User: The target is a DUF2203 family protein from Actinomycetota: MEFWTLEEATTVLPEVRALVSRLRELVAAARTSASGNGAKASRNGHGPAVQPESAELRDVLEELTGRGIIVRDPERGLIDFPARADDGRTYLLCWLDGEDAIEWWHWPEDGFAGRTPLSEPPT

The starting design is a 65-residue minibinder: SWYYYYPGNIIVYILIFLMEMPPEERREAIKELIRFFKEEPEEEDDEEVIEVFRELIEELEELLQ

Folding the sequences together gives this model.
């Protein structure tokens, strides 16, 4: 597992935000395609298995996860950056798309609902 | 341990899987996945795994309406 400091996560946040925004677009399209019965569902001329949209979705997801970023909720754009507390425990720097900065954390077992402001750091 | 495996990653891979199959087969595949996650909890004493499966079922059911 890769670990992040707040400074490192903050530094990459503009790039990560762009990836998360694209992920959200791709996931929304994928959910429509997966549940939809659009006009293309009745055509029998489907070609090779891999579609460009599914390849891009995989690429964007794996760019995030390959950096050690956890995608908690791909539709809403909720991600976590694993971090180390002073006592060696793992905590998660928590960011939701739409937030200006990384300002929250939680223990793995607490989740988004149990997140705490970084003004009250993990101890 | 399971708290490093989040349903968000899994649901994206499920969506990719569904997109790469014939459209007419997708609804039945979704139903089969729901059945699998409901019927195959082998680690019932691992609360995090059970919760991951529950969240995946909810996401899949939303695809069916």
């Amino acid at each position: 597992m890769e670990f992040w400091t707040l400074e490192e996560a903050t530094t990459v946040l503009p790039e990560v935000r762009a990836l998360v925004s694209r992920l959200r677009e791709l996931v929304a399209a994928a959910r429509t395609s997966a549940s939809g019965n659009g006009a293309k569902a009745s055509r029998n001329g489907h070609g090779p298995a891999v579609q460009p949209e599914s390849a891009e979705l995989r690429d964007v997801l794996e760019e995030l996860t390959g950096r050690g970023i956890i995608v908690r909720d791909p539709e809403r754009g909720l991600i976590d950056f694993p971090a180390r507390a002073d006592d060696g425990r793992t905590y998660l720097l928590c960011w939701l798309d739409g937030e200006d900065a990384i300002e929250w954390w939680h223990w793995p077992e607490d989740g988004f609902a149990g997140r705490t402001p970084l003004s009250e750091p993990p101890t | 341990s399971w708290y490093y495996y989040y349903p968000g990653n899994i649901i994206v891979y499920i969506l990719i899987f569904l997109m790469e199959m014939p459209p007419e087969e997708r609804r039945e595949a979704i139903k089969e996945l729901i059945r699998f996650f409901k019927e195959e909890p082998e680690e019932e004493d691992d609360e995090e795994v059970i919760e991951v499966f529950r969240e995946l079922i909810e996401e899949l059911e939303e695809l069916l309406q």

Where do they meet?

Advisor: The binder's first helix lies against the target's helical residues A30, L57 and L61, reaching toward its strand residues I70 and R72. The binder's third helix meets target R31. Below, residues belong to the binder unless marked as the target's. All structures and outcomes here are model predictions, untested by experiment.

User: In the first trial, how do E20D and R27L change binding?

Advisor: They leave predicted binding about as is, so the start remains the working design. The shorter D20 keeps a hydrogen bond to target S54 but loses the salt bridge to target R58, which seems dispensable. R27 only grazes target S35, and L27 makes no lasting contact.

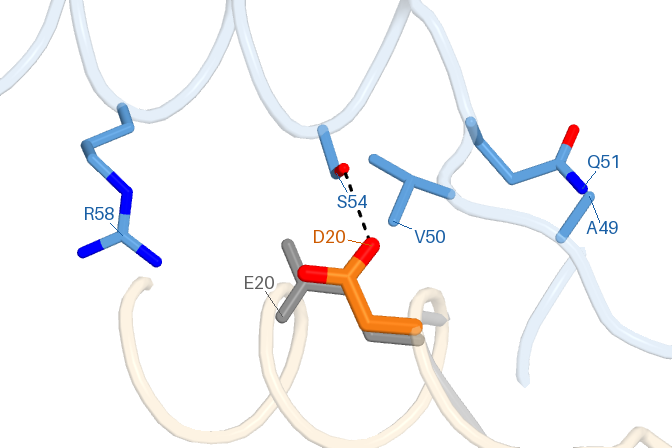
E20D near target S54 and R58, with the old side chain gray, the new one orange and target residues blue. These views use one predicted model apiece and draw its polar contacts as dashes; a bond that most other predictions lack is treated as absent in the text.

User: Is the P23A and L63T variant expected to keep, gain or lose binding?

Advisor: It is likely to lose binding, and is dropped. Position 23 is off the interface. L63 rests against target R31 and S35, whereas the smaller T63 reaches only the serine, and E62 loses its salt bridge to target R31. New contacts form elsewhere, but weaker support around that arginine may outweigh them.

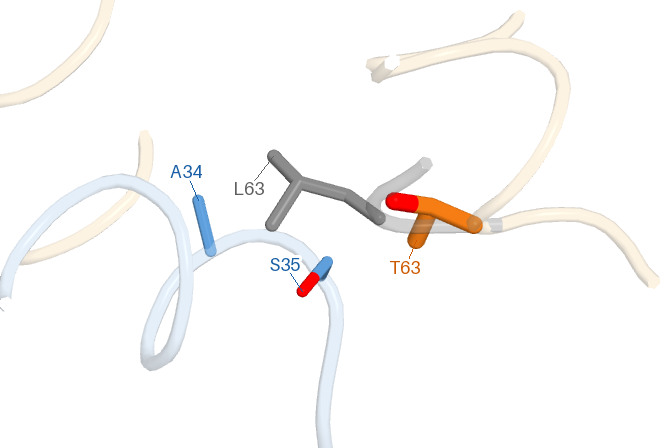
L63T near target A34 and S35, with the old binder overlaid on the new pose.

User: Does Y4S outperform the working design?

Advisor: No, predicted performance is on par, and it is not kept. Serine gives up the tyrosine's contact with target M1, and Y3 leaves target P108. W2 takes over at target M1, perhaps compensating.

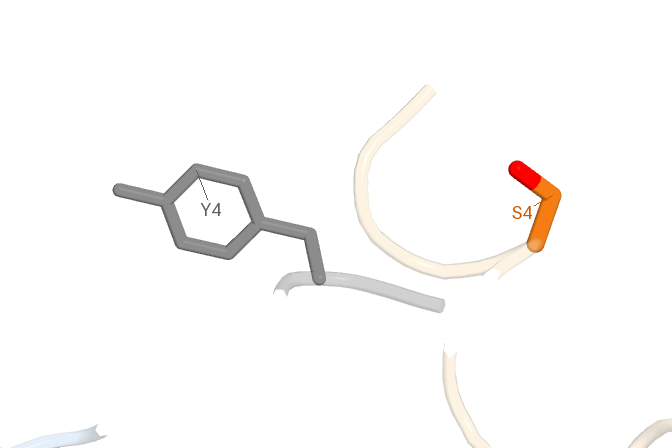
Y4S, with the old binder overlaid on the new pose and no target residue close enough to draw.

User: Would P7V make binding worse or better?

Advisor: Better, by prediction, and it joins the working design. Proline makes no lasting contact and valine only brushes target R72, but the binder resettles. Y5 now lies against target I70, L92 and P108, while Y3, Y4 and Y6 lose contacts. Removing proline's backbone constraint may allow this better fit.

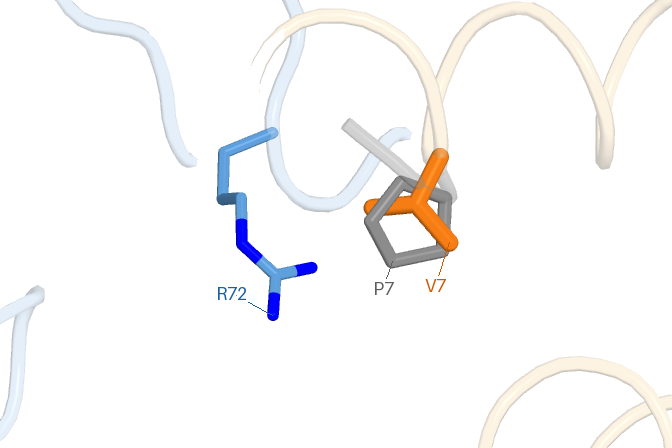
P7V beside target R72.

User: Is I11E harmful or helpful?

Advisor: Neither, the predictions suggest, so I11 stays. Both side chains just skim target P74, which may be why a charge is tolerated here.

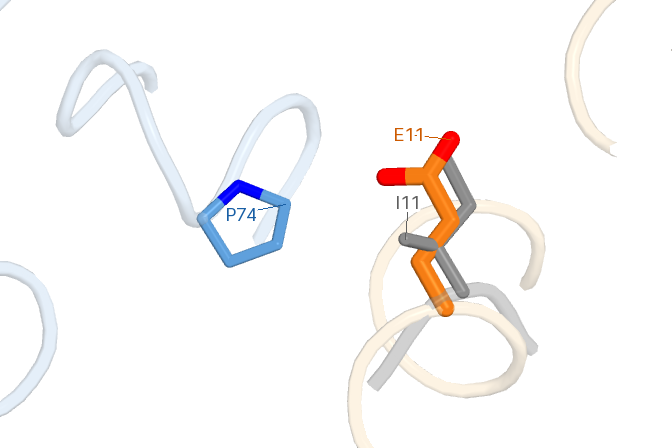
I11E beside target P74.

User: With V12A and L18I, is the binder tighter or looser?

Advisor: Looser, as modelled, so both are discarded. V12 fits among target L57, L61 and P74, while alanine reaches only the second of these. I18 still meets target A34, as leucine does. Lost hydrophobic filling at position 12 is the likelier cause, though neither mutation is tried alone.

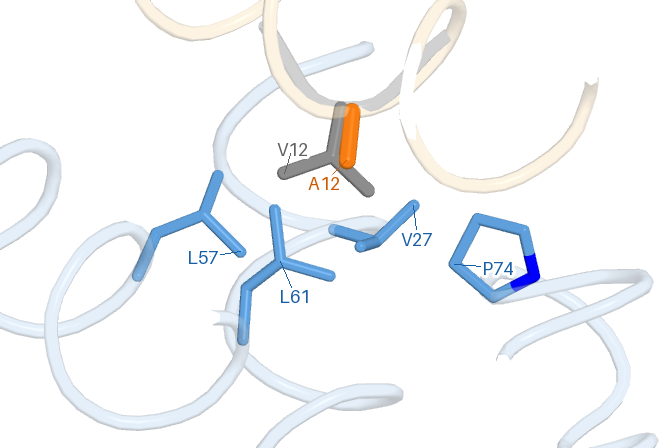
V12A among target V27, L57, L61 and P74.

User: What do Y13F and M19K do to binding?

Advisor: They sharply erode predicted binding and are not kept. F13 still touches target L61 but lacks the hydroxyl that bonds to target E62. M19 nestles against target A30, E53 and S54; lysine trades that for a hydrogen bond to target S33 and a salt bridge to target E53. Those polar links may poorly repay the lost packing.

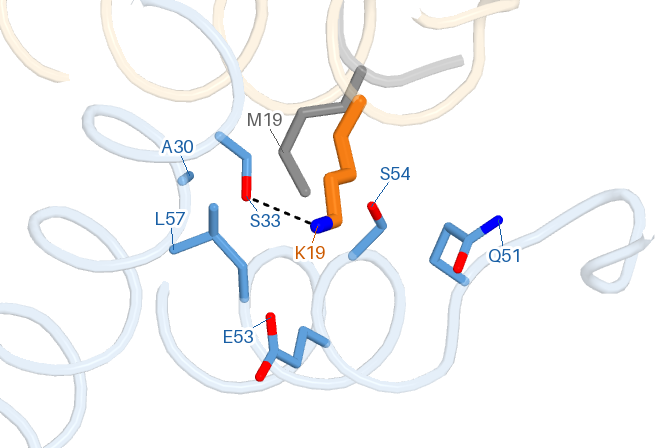
M19K near target A30, S33, E53 and S54.

User: Should Y5E with M19L keep, gain or lose binding?

Advisor: It is likely to gain binding, and both mutations enter the working design. L19 preserves methionine's contacts with a nonpolar side chain. E5 still lies against target I70 and L92, despite the nearby negative charge of target D80. It releases target P108, and W2 settles against target T90, L92 and P108. That tryptophan placement may help, but neither mutation can be credited alone.

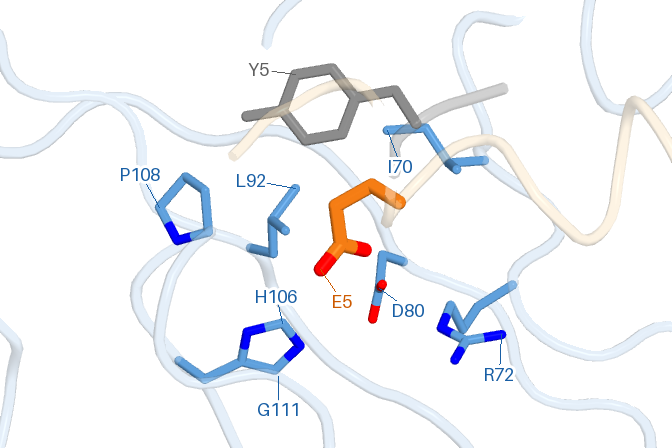
Y5E near target I70, D80, L92 and P108.

User: Is it correct that V7K with N9R outperforms the working design?

Advisor: No, it is predicted to underperform and is set aside. K7 loses valine's contact with target R72, possibly through charge repulsion. N9 hydrogen-bonds to the backbone of target V71, whereas R9 leans on target T65 instead. W2 also loses contacts.

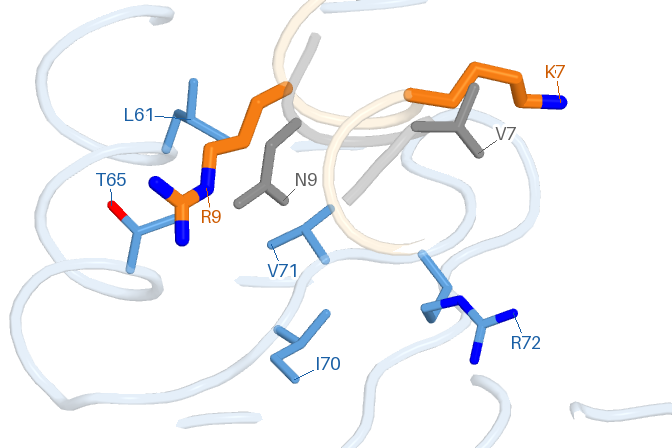
V7K and N9R near target T65, V71 and R72.

User: Would P41A and E59K make binding worse or better?

Advisor: Neither, as computed, and the working design stands. Position 41 is in a loop off the interface. E59 pairs with target R31 but sits near the negative target E75; K59 pairs with that glutamate instead. One salt bridge seems to replace the other.

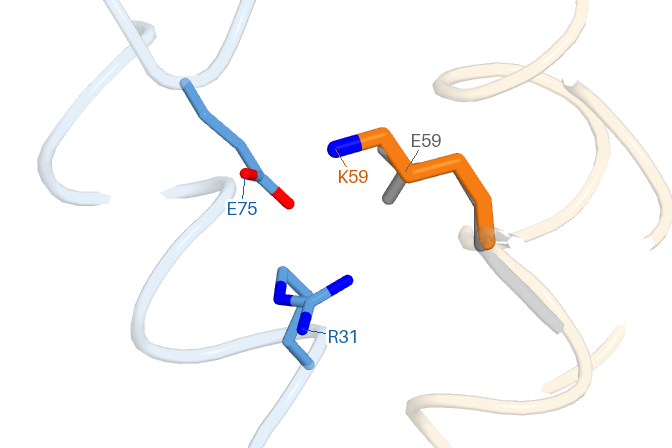
E59K with target R31 and E75.

User: Are L19W and E62K harmful or helpful?

Advisor: Very harmful, by prediction, and neither is kept. The variant cannot be placed reliably, so its contacts are unknown. Tryptophan may be too bulky for leucine's spot by target A30, and K62 puts a positive charge where glutamate pairs with target R31. Either could be responsible.

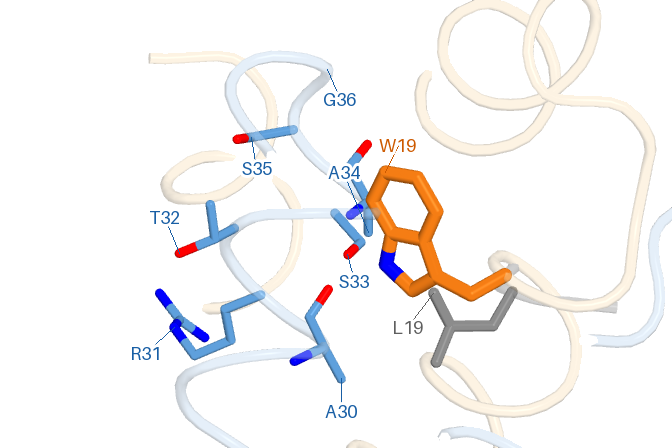
L19W near target A30, S33 and A34, with the variant overlaid on the earlier design's pose.

User: Is the E5I and Y6K variant tighter or looser?

Advisor: It is expected to be looser and is dropped. I5 removes the negative charge near target D80 and keeps target I70, but loses target L92. Y6, which touches target I70 in the working design, becomes a lysine with no lasting contact. W2 leaves target L92 and P108, so thinner coverage of this hydrophobic patch plausibly explains the loss.

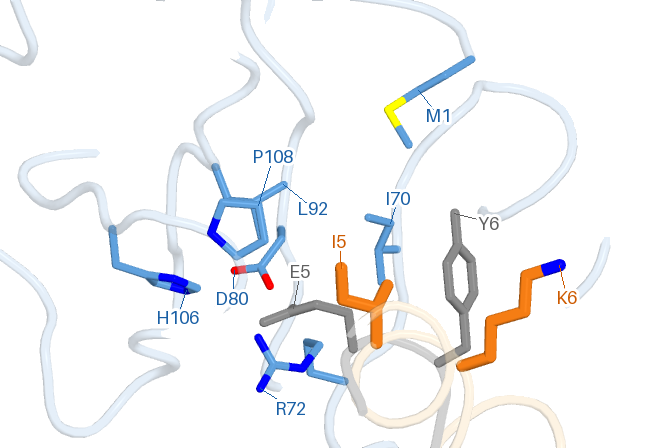
E5I and Y6K near target I70, D80, L92 and P108.

User: How do Y6W and E59Y change binding?

Advisor: They erode predicted binding, so neither carries forward. W6 still meets target I70. Y59 exchanges the salt bridge to target R31 for a hydrogen bond and packing with target E75, while W2, L15 and L19 each lose some contact. E59K gives up that bridge without evident cost, so the larger rings may instead be disturbing the fit.

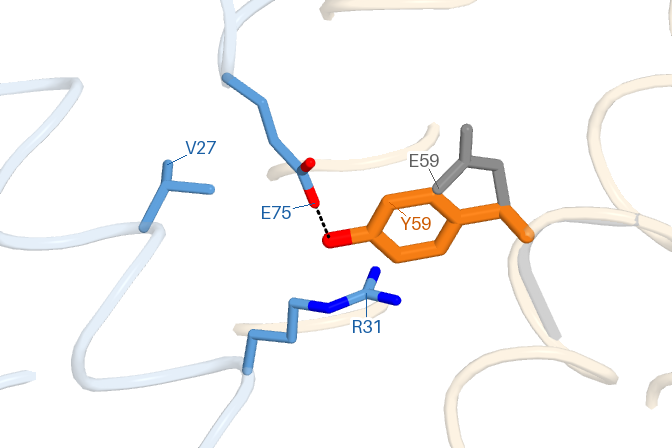
E59Y near target V27, R31 and E75.

User: Is I30N expected to keep, gain or lose binding?

Advisor: It is likely to keep it, and the working design is unchanged. I30, in the second helix, has only a glancing contact with target A34, so asparagine seems to forfeit little.

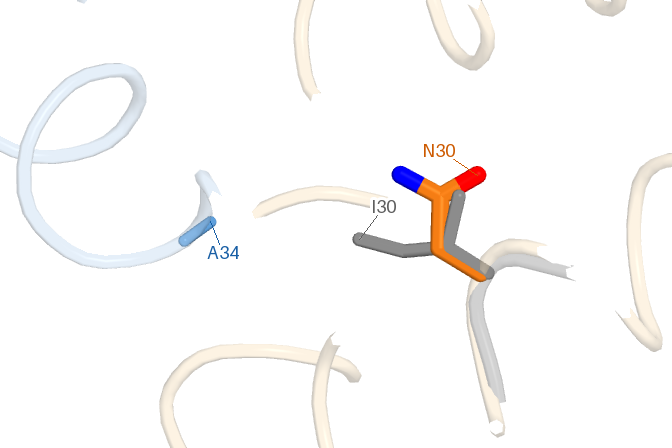
I30N near target A34.

User: Does N9R alone outperform the working design?

Advisor: No, it is predicted to do far worse, so N9 stays. The binder adopts another pose, with R9 forming a salt bridge to target E75 and the hydrogen bonds to target V71 gone. Both variants carrying R9 lose those bonds, suggesting that the compact asparagine helps seat the binder against the strand.

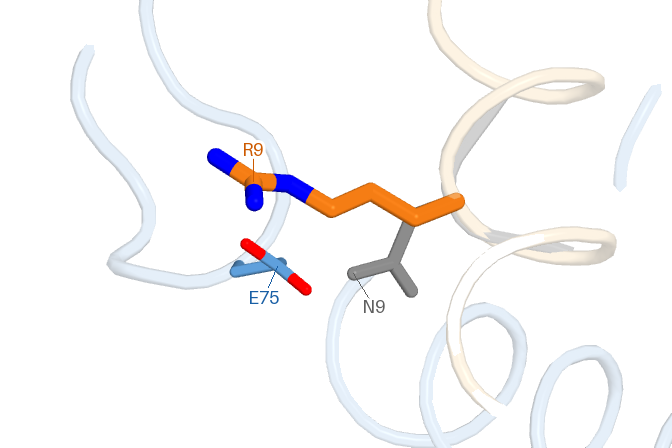
N9R near target E75, with the old binder overlaid on the new pose.

User: Would Y13E and M21T make binding worse or better?

Advisor: Neither, in the prediction, and they are not adopted. E13 still touches target L61 but loses the hydrogen bond to target E62, and position 21 is off the interface. That bond looks dispensable, pointing to M19K as the likelier problem in the earlier pairing with Y13F.

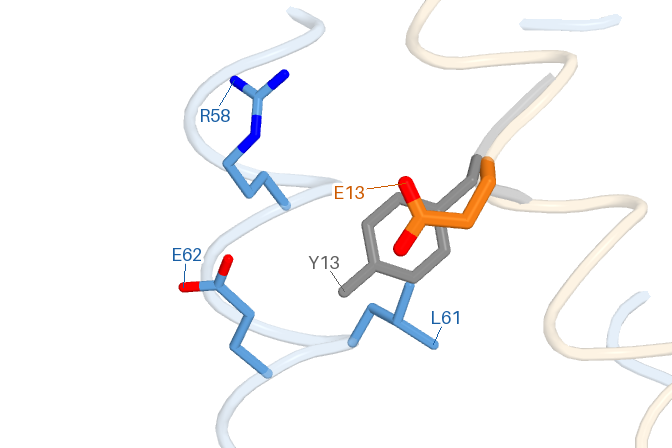
Y13E near target R58, L61 and E62.

User: Is I57V harmful or helpful?

Advisor: Neither, as modelled, so I57 remains. Neither side chain engages the target, and the third helix appears to tolerate the trimming.

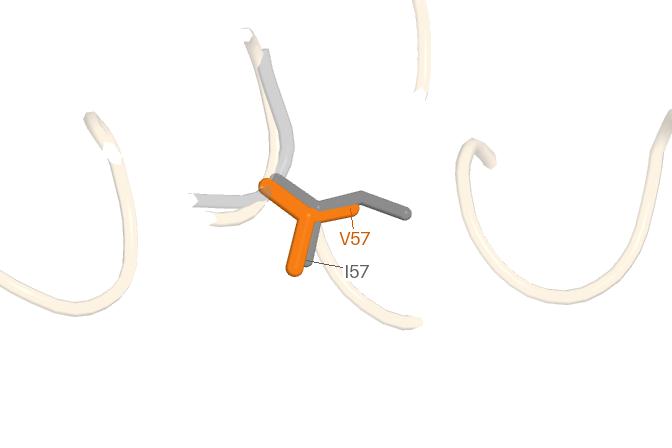
I57V, with no target residue close enough to draw.

User: Is the L63D variant tighter or looser?

Advisor: Much looser, by prediction, and it is discarded. Aspartate hydrogen-bonds to target S35 but abandons leucine's contact with target R31. The binder moves, and despite some new contacts, W2 loses target M1, T90 and L92. Together with the L63T variant, this suggests the position needs nonpolar bulk against the arginine's long side chain.

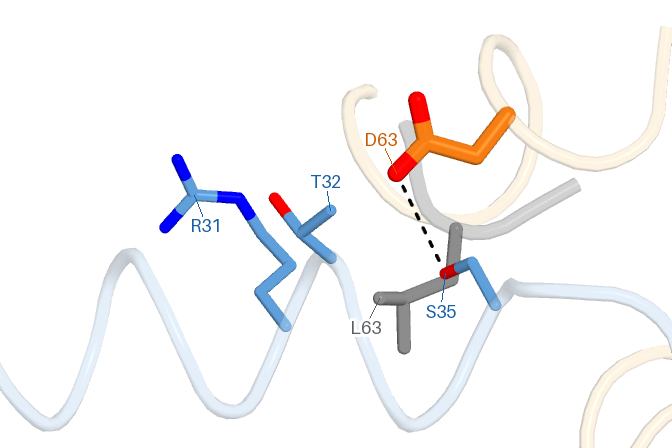
L63D near target R31, T32 and S35, with the old binder overlaid on the new pose.

User: Which design comes out best overall?

Advisor: The one carrying Y5E, P7V and M19L. It is predicted to bind far better than the start, with a confidently modelled interface: SWYYEYVGNIIVYILIFLLEMPPEERREAIKELIRFFKEEPEEEDDEEVIEVFRELIEELEELLQ

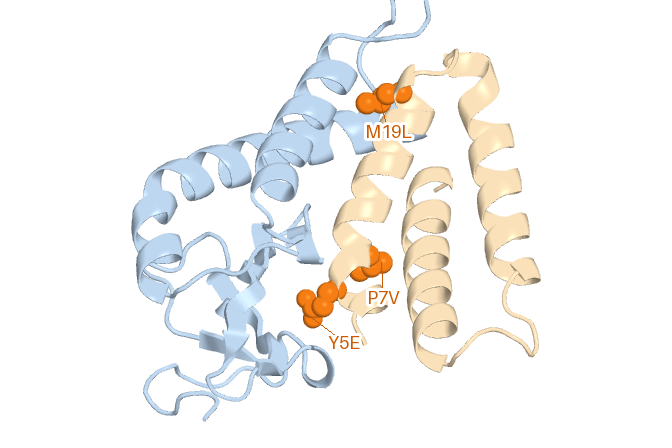
The whole final complex, with the target pale blue, the binder pale orange and side chains that differ from the start as orange spheres.

User: What does this target want from a binder?

Advisor: The predictions favor a nonpolar face on the first helix, with V12, L15, I16 and L19 covering target A30, L57, L61 and P74. Position 12 appears to need more bulk than alanine, and position 19 suits leucine or methionine. At the target's strands, they favor valine over proline at 7, asparagine at 9 for bonding to the backbone of target V71, and W2, E5 and Y6 across target I70, T90, L92 and P108. Target R31 is best met by leucine at 63 and probably glutamate at 62. Positions 11, 13, 20, 30 and 57 look more forgiving, and 59 accepts either charge.

The clearest things to avoid are arginine at 9 and aspartate at 63. Lysine or tryptophan at 19, lysine at 6, 7 or 62, and threonine at 63 are also suspect, though seen only alongside other mutations. Overall, the predictions favor preserving close packing and backbone hydrogen bonds over trading them for new polar side-chain contacts.